Biochemist: We have a nanobody designed against an Arc family DNA-binding protein from Paracoccus.

The target sequence is: MHRDRRQWKVSTPMPRAQVNRESDRFMLRLPEGMRNRIRVAAEANNRSMNSEMVSALEEKYPSPRIDEAVCDAIRNIEVAIDGFSSSPPSVENAKIITSLEANLEALRAIAKQLSPTG

The starting nanobody is: QVQLQESGGGLVQPGGSLRLSCAASGTISSILLMGWYRQAPGKERELVASISKSDRTYYAESVEGRFTISRDNVKNTLYLQMNSLKPEDTAMYYCRDLIEQSWGQGTQVTVSS

Backbone model:
Amino acid sequence: MHRDRRQWKVSTPMPRAQVNRESDRFMLRLPEGMRNRIRVAAEANNRSMNSEMVSALEEKYPSPRIDEAVCDAIRNIEVAIDGFSSSPPSVENAKIITSLEANLEALRAIAKQLSPTG
Amino acid sequence: QVQLQESGGGLVQPGGSLRLSCAASGTISSILLMGWYRQAPGKERELVASISKSDRTYYAESVEGRFTISRDNVKNTLYLQMNSLKPEDTAMYYCRDLIEQSWGQGTQVTVSS
């Protein structure tokens, strides 16, 4: 077994600052054997070690952009419901509101998964 | 269950200002999306402003430029600063966690000469 590449010596812990992926490089100190375990998992998933690590980190630290997209969708649907509720009642408006409320419930469930509390 | 308590409403003349406060029982900095709703007499509730956990804001067209939503994580309080108030801003104002769907009891704002 051989390493697919040598790049960086680990020198400092990961900073807590927010940086976009294209500009963010850092050195990570790994315990003995972890690099190989990551490599084996990456091969099993048909992807690079970098992609394997990023996937694991994204599960632990979801992108703020996804959180904001879900929040934007929730807010937009709330505004749409306000608009239809302010219109004269109709069977069509009632059906639209019901559909929007179902979408809203689904988005709220997603939001709770992205930012668990308690 | 998160509890929300609004305050700061009152009677004000047109052109005046008020600041609404919303105290939360839970940690406000962890709430993903919060906002202020209002309900005028004979009308449905409408979203006036919202703020996300990362401080992205939204304002209804009718209040943009006059109202400012903000939060203070140290005081655990959501605010709505309302400037240049108009009679059409008269409503019961509610604080809400848009994810957990909790509501406060509301605070009355009346804009009248």

How does it sit?

Structural biologist: Mostly against target helices. All the structures and outcomes here are computed, not measured, and numbering runs sequentially along each chain rather than by an antibody scheme.

In CDR1, L32 touches target A111, and L33 meets target C71 and I74. In CDR2, S52 and S54 hydrogen-bond to target E68, R56 forms salt bridges with target E68 and D72, and Y58 rests on target R75 and V79. Framework Y37 and CDR3's R96 both engage target E78, while binder residues 98 to 101 line target R108, A111 and K112.

Biochemist: If we swap in Y to W at position 58 and Q to G at position 101, does the binder hold on any differently?

Structural biologist: Yes, it is predicted to hold on better, so this mutant becomes the parent. W58 covers target R75 and V79 as tyrosine did, and its broader ring may suit them better. G101 gives up glutamine's hydrogen bond to target R108, so that bond seems dispensable. Neither mutation can take the credit alone.

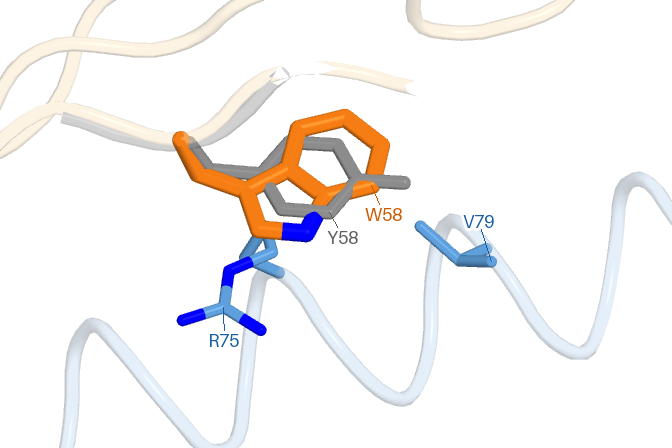
Y to W at position 58 beside target R75 and V79, with the old side chain gray, the new one orange and target residues blue. In every panel, a dashed line is a polar contact in that particular model; a bond that most other predictions lack is treated as absent in the text.

Biochemist: R to P at position 96 with L to Y at position 98: keep or toss?

Structural biologist: Toss; predicted binding worsens sharply, and no reliable pose emerges. In the parent, R96 pairs with target E78 and the backbone of L98 bonds to target R108. Proline cannot make that salt bridge and may distort the base of CDR3, while tyrosine may be too bulky.

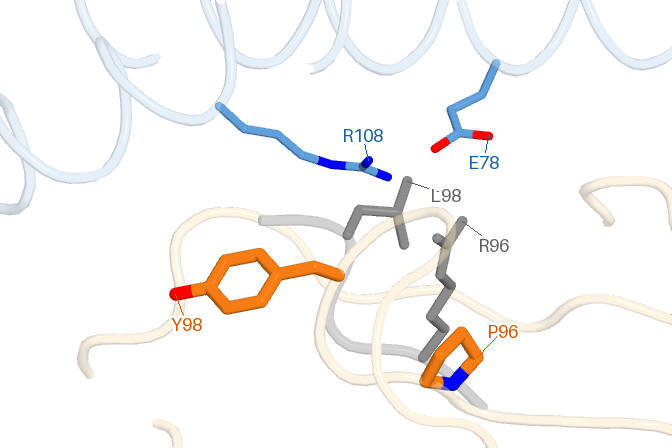
R to P at position 96 and L to Y at position 98, overlaid on the parent's pose near target E78 and R108.

Biochemist: In which direction do R to Y at position 96 and I to N at position 99 push binding?

Structural biologist: Far downward in the prediction, with no trustworthy placement. The charge facing target E78 goes again, and polar asparagine probably replaces isoleucine poorly against target A111 and the stem of K112.

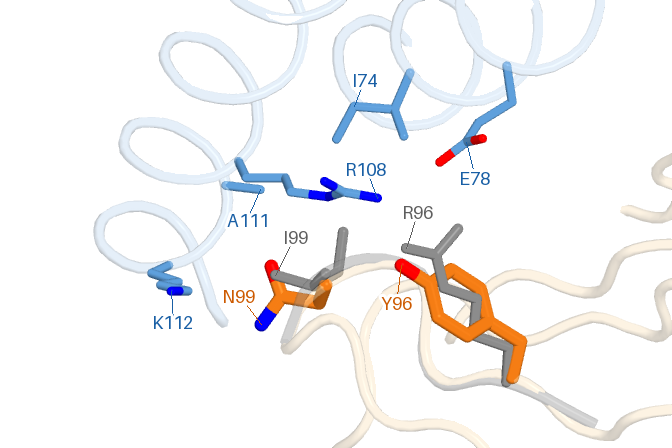
R to Y at position 96 and I to N at position 99, overlaid on the parent's pose near target E78, A111 and K112.

Biochemist: After R to Y at position 56 and I to A at position 99, does the binder attach better?

Structural biologist: No, it is predicted to attach much less well, and its position becomes uncertain. Tyrosine cannot reproduce the salt bridges to target E68 and D72, and alanine offers target A111 and K112 little surface. Either loss could be responsible.

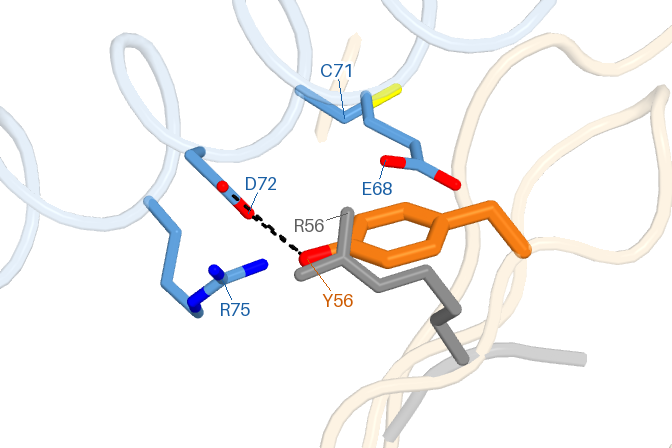
R to Y at position 56, with target E68, D72 and R75.

Biochemist: With W to Y at position 58 and I to V at position 99, does its hold change?

Structural biologist: Yes, the modelled hold weakens. Y58 still meets target R75 and V79, and V99 still meets target A111 and K112, so the contacts don't explain it. Both side chains are smaller and may fit less snugly.

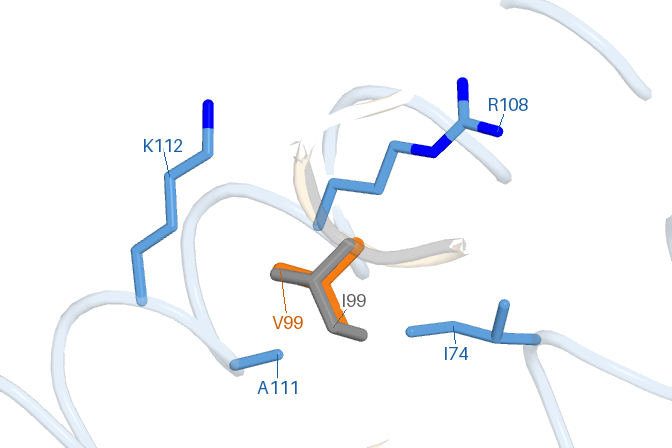
I to V at position 99, with target I74, A111 and K112.

Biochemist: Keep or toss K to R at position 53 with L to M at position 98?

Structural biologist: Keep; predicted binding improves, and this is the new parent. K53 had no lasting contact, whereas R53 forms a salt bridge with target D67. Flexible M98 retains the backbone bond to target R108 and also reaches target E78, against which binder Y37 now nestles too. Both mutations plausibly help, although binder R56 now lies near the like charge of target R75.

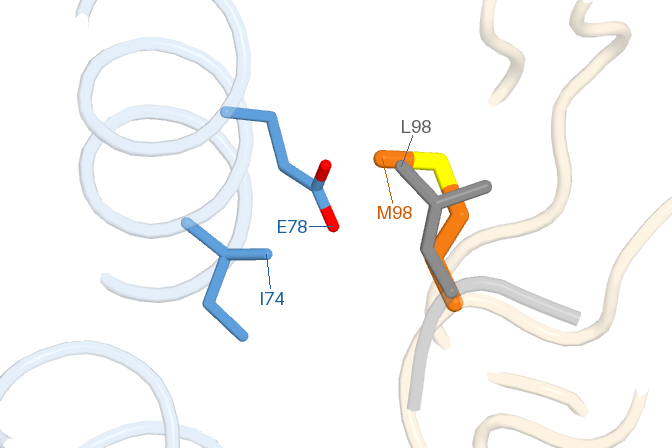
L to M at position 98, with target I74 and E78.

Biochemist: Which way do S to D at position 52 and E to R at position 100 move binding?

Structural biologist: Upward, by prediction, and both are carried forward. In the parent, S52 only grazes target C71; D52 makes fuller contact. E100 leans on target K112, and R100 keeps that contact while hydrogen-bonding to the backbone of target S115. Binder R56 also gains a bond to the backbone of target E68 and is no longer close to target R75. The new charges resemble their surroundings, so I suspect reach and fit matter more here than charge pairing.

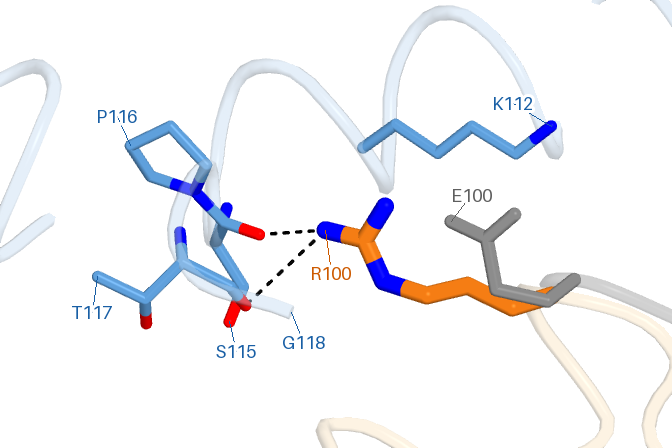
E to R at position 100, with target K112, S115 and P116.

Biochemist: Does it attach better after S to L at position 30 and S to R at position 54?

Structural biologist: No, predicted attachment is far poorer, with no dependable binding mode. The parent's S30 bonds through its backbone to target S115, and S54 bonds to target E68. Arginine might seem suited to a glutamate, but either larger side chain could crowd a spot where serine fits.

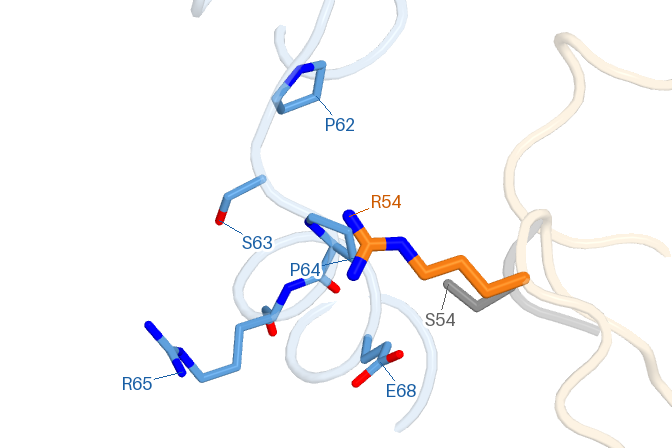
S to R at position 54, overlaid on the parent's pose near target P64, R65 and E68.

Biochemist: If we swap in S to Y at position 50 and I to F at position 99, does it hold differently?

Structural biologist: Yes, it is predicted to lose much of its hold, and cannot be placed with confidence. S50 just brushes target R75, and I99 already sits against target A111 and K112. There may be no room for a ring at one or both positions.

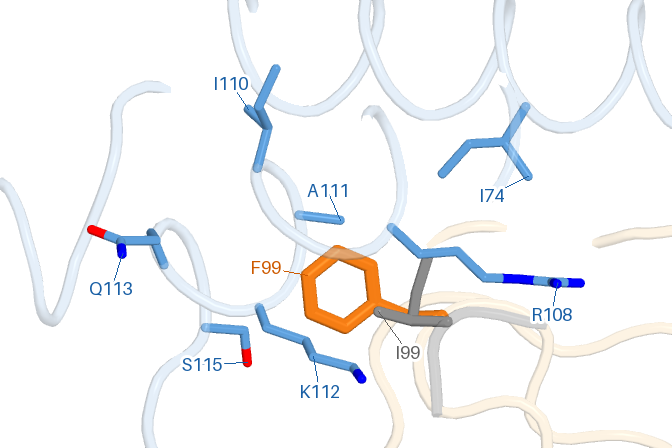
I to F at position 99, overlaid on the parent's pose near target R108, A111 and K112.

Biochemist: R to L at position 53 with R to Y at position 56: keep or toss?

Structural biologist: Toss; computed binding falls steeply and the pose is unresolved. In the parent, R53 engages target D67 and S115, and R56 engages target E68 and D72. Removing both charges probably leaves that acidic patch without partners.

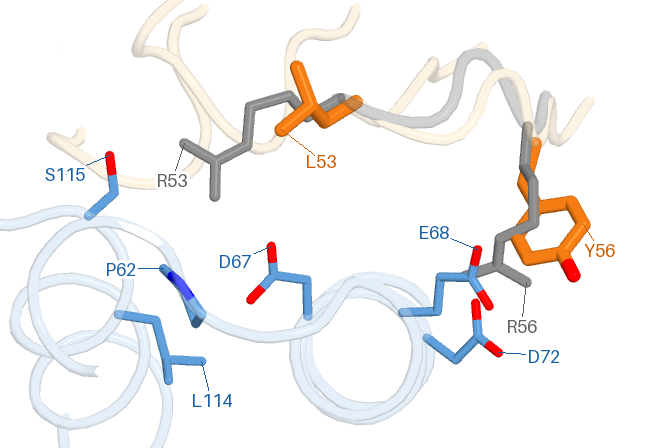
R to L at position 53 and R to Y at position 56, overlaid on the parent's pose near target D67, E68 and D72.

Biochemist: Where do D to H at position 52 and W to N at position 58 push binding?

Structural biologist: Downward, in the model. H52 touches target D67 and E68 as well as C71, and N58 hydrogen-bonds to target R75 but abandons V79. Binder R56 loses its packing and backbone bond with target E68, and M98 loses target E78. The new contacts apparently don't repay those losses.

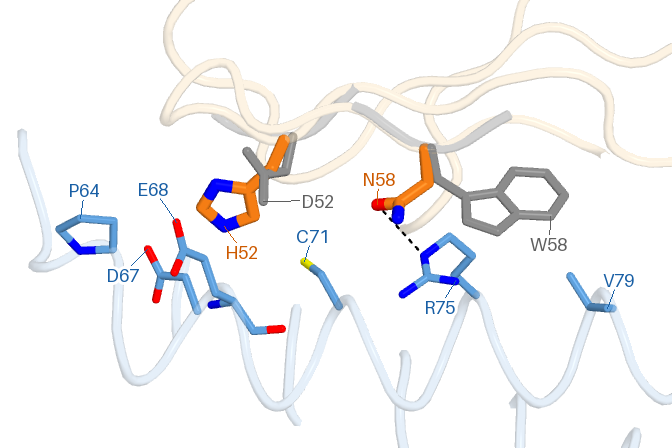
D to H at position 52 and W to N at position 58, with target D67, E68, C71, R75 and V79.

Biochemist: Is attachment better after R to Y at position 53 and R to G at position 56?

Structural biologist: No, it is predicted to be far worse, without a credible pose. Neither replacement can form the arginines' salt bridges to target D67, E68 and D72, and glycine may also loosen CDR2.

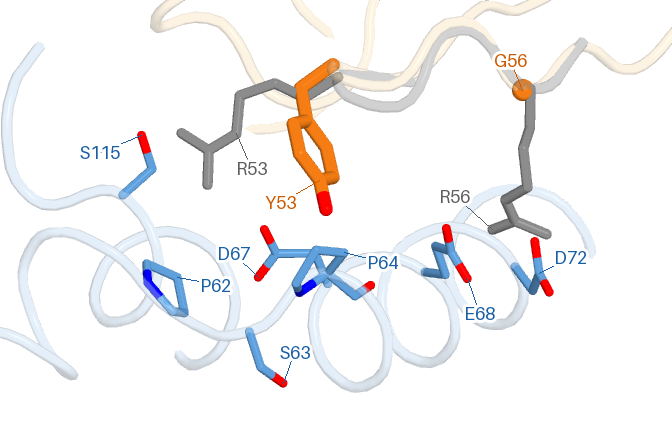
R to Y at position 53 and R to G at position 56, overlaid on the parent's pose near target D67, E68 and D72.

Biochemist: Does swapping in L to D at position 33 and R to S at position 100 alter the hold?

Structural biologist: Yes, the predicted hold is much weaker, and the placement unreliable. Aspartate puts a charge where leucine met target C71 and I74, which is probably costly on a nonpolar patch. Serine is likely too short to follow arginine along target K112 to S115.

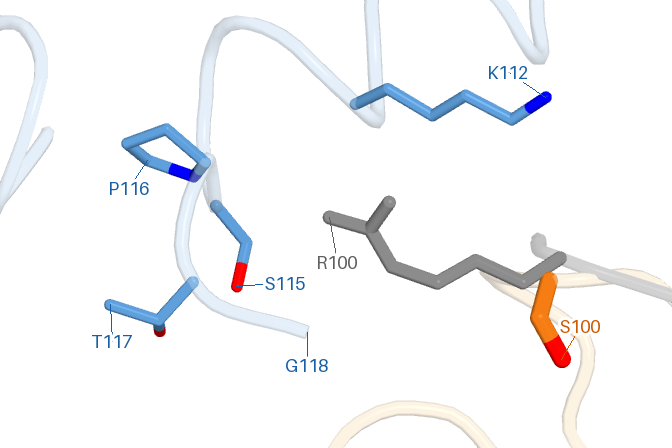
R to S at position 100, overlaid on the parent's pose near target K112 and S115.

Biochemist: Keep or toss R to P at position 56 with I to P at position 99?

Structural biologist: Toss; binding is expected to worsen greatly, and no convincing complex forms in the model. The salt bridges to target E68 and D72 and isoleucine's fit against target A111 and K112 are both at stake, and prolines may reshape both loops.

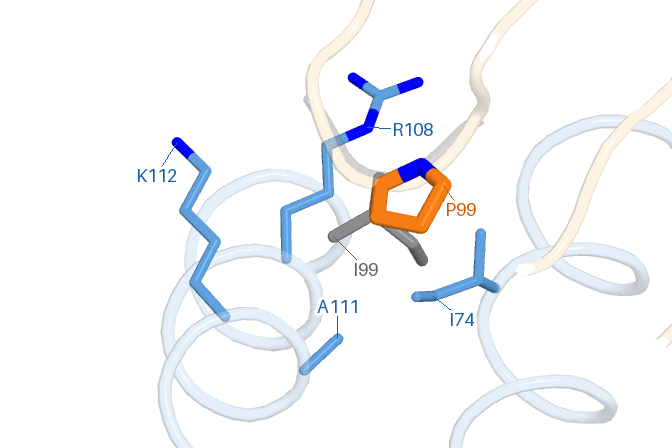
I to P at position 99, overlaid on the parent's pose near target A111 and K112.

Biochemist: In which direction do R to F at position 56 and I to F at position 99 take binding?

Structural biologist: Steeply downward, as predicted without any settled pose. F56 offers no charge to target E68 and D72, and F99 may be the wrong shape for target A111 and K112. Being hydrophobic seems not to be enough.

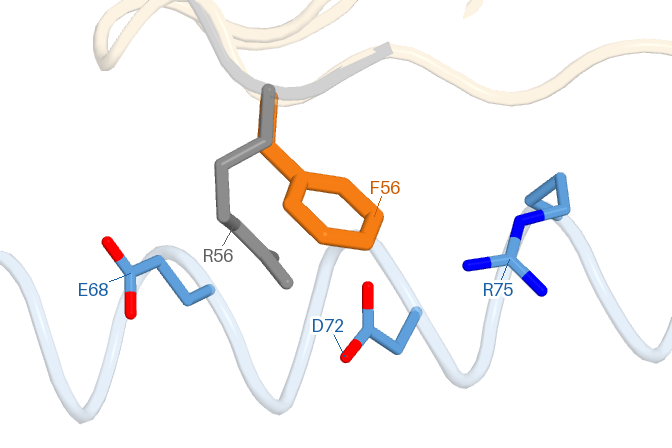
R to F at position 56, overlaid on the parent's pose near target E68, D72 and R75.

Biochemist: After S to F at position 30 and D to L at position 52, does it attach better?

Structural biologist: No, the prediction is much worse, and the pose is in doubt. Phenylalanine may disturb position 30's backbone bond to target S115. Leucine could touch target C71 as aspartate does, but may suit the polar surroundings poorly.

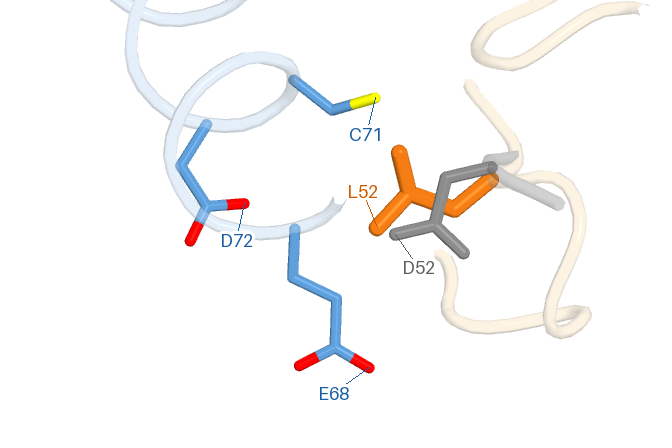
D to L at position 52, overlaid on the parent's pose near target E68, C71 and D72.

Biochemist: If we swap in W to Y at position 58 and M to L at position 98, does it hold any differently?

Structural biologist: Yes, it loses a great deal of its predicted hold. Y58 still touches target R75 and V79, and L98 keeps the backbone bond to target R108. But L98 and binder Y37 no longer press against target E78, and binder D52 now sits near the like charge of target D72. This supports tryptophan and methionine as a pair, without separating their effects.

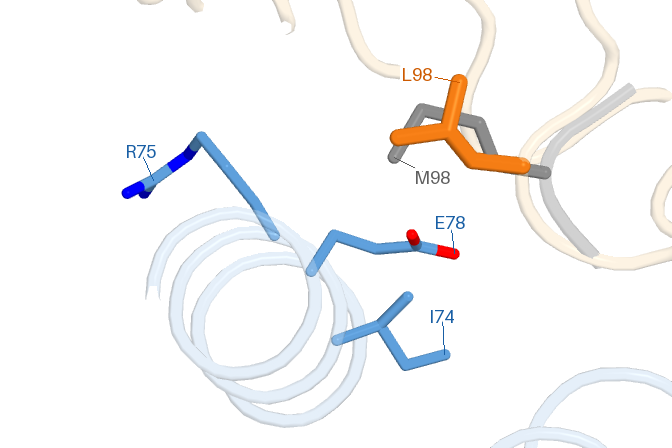
M to L at position 98, with target I74, R75 and E78.

Biochemist: Which design comes out best overall?

Structural biologist: The parent carrying D52, R53, W58, M98, R100 and G101. It is predicted to bind far better than the starting design, with a confidently modelled interface.

Its sequence is: QVQLQESGGGLVQPGGSLRLSCAASGTISSILLMGWYRQAPGKERELVASIDRSDRTWYAESVEGRFTISRDNVKNTLYLQMNSLKPEDTAMYYCRDMIRGSWGQGTQVTVSS

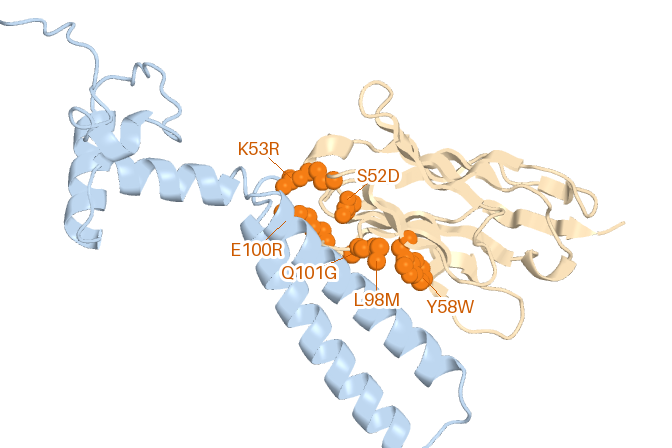
The whole final complex, with the target pale blue, the binder pale orange and side chains that differ from the start as orange spheres.

Biochemist: So what does this target want from a binder?

Structural biologist: The predictions favor arginines at binder positions 53 and 56 for target D67, E68 and D72, and another at 96 for target E78, supported by Y37 and M98. They favor nonpolar cover from L33 on target C71 and I74, W58 on target R75 and V79, and I99 on target A111 and K112. R100 supplies the reach to target S115, while small polar residues seem to suit binder positions 30, 50, 52 and 54.

Mutations always came in pairs, so these individual preferences are inferences. Still, the predictions argue against removing those arginines, putting bulk at the small positions, placing a charge at 33, introducing prolines into the contacting loops, or making position 99 smaller, polar or aromatic.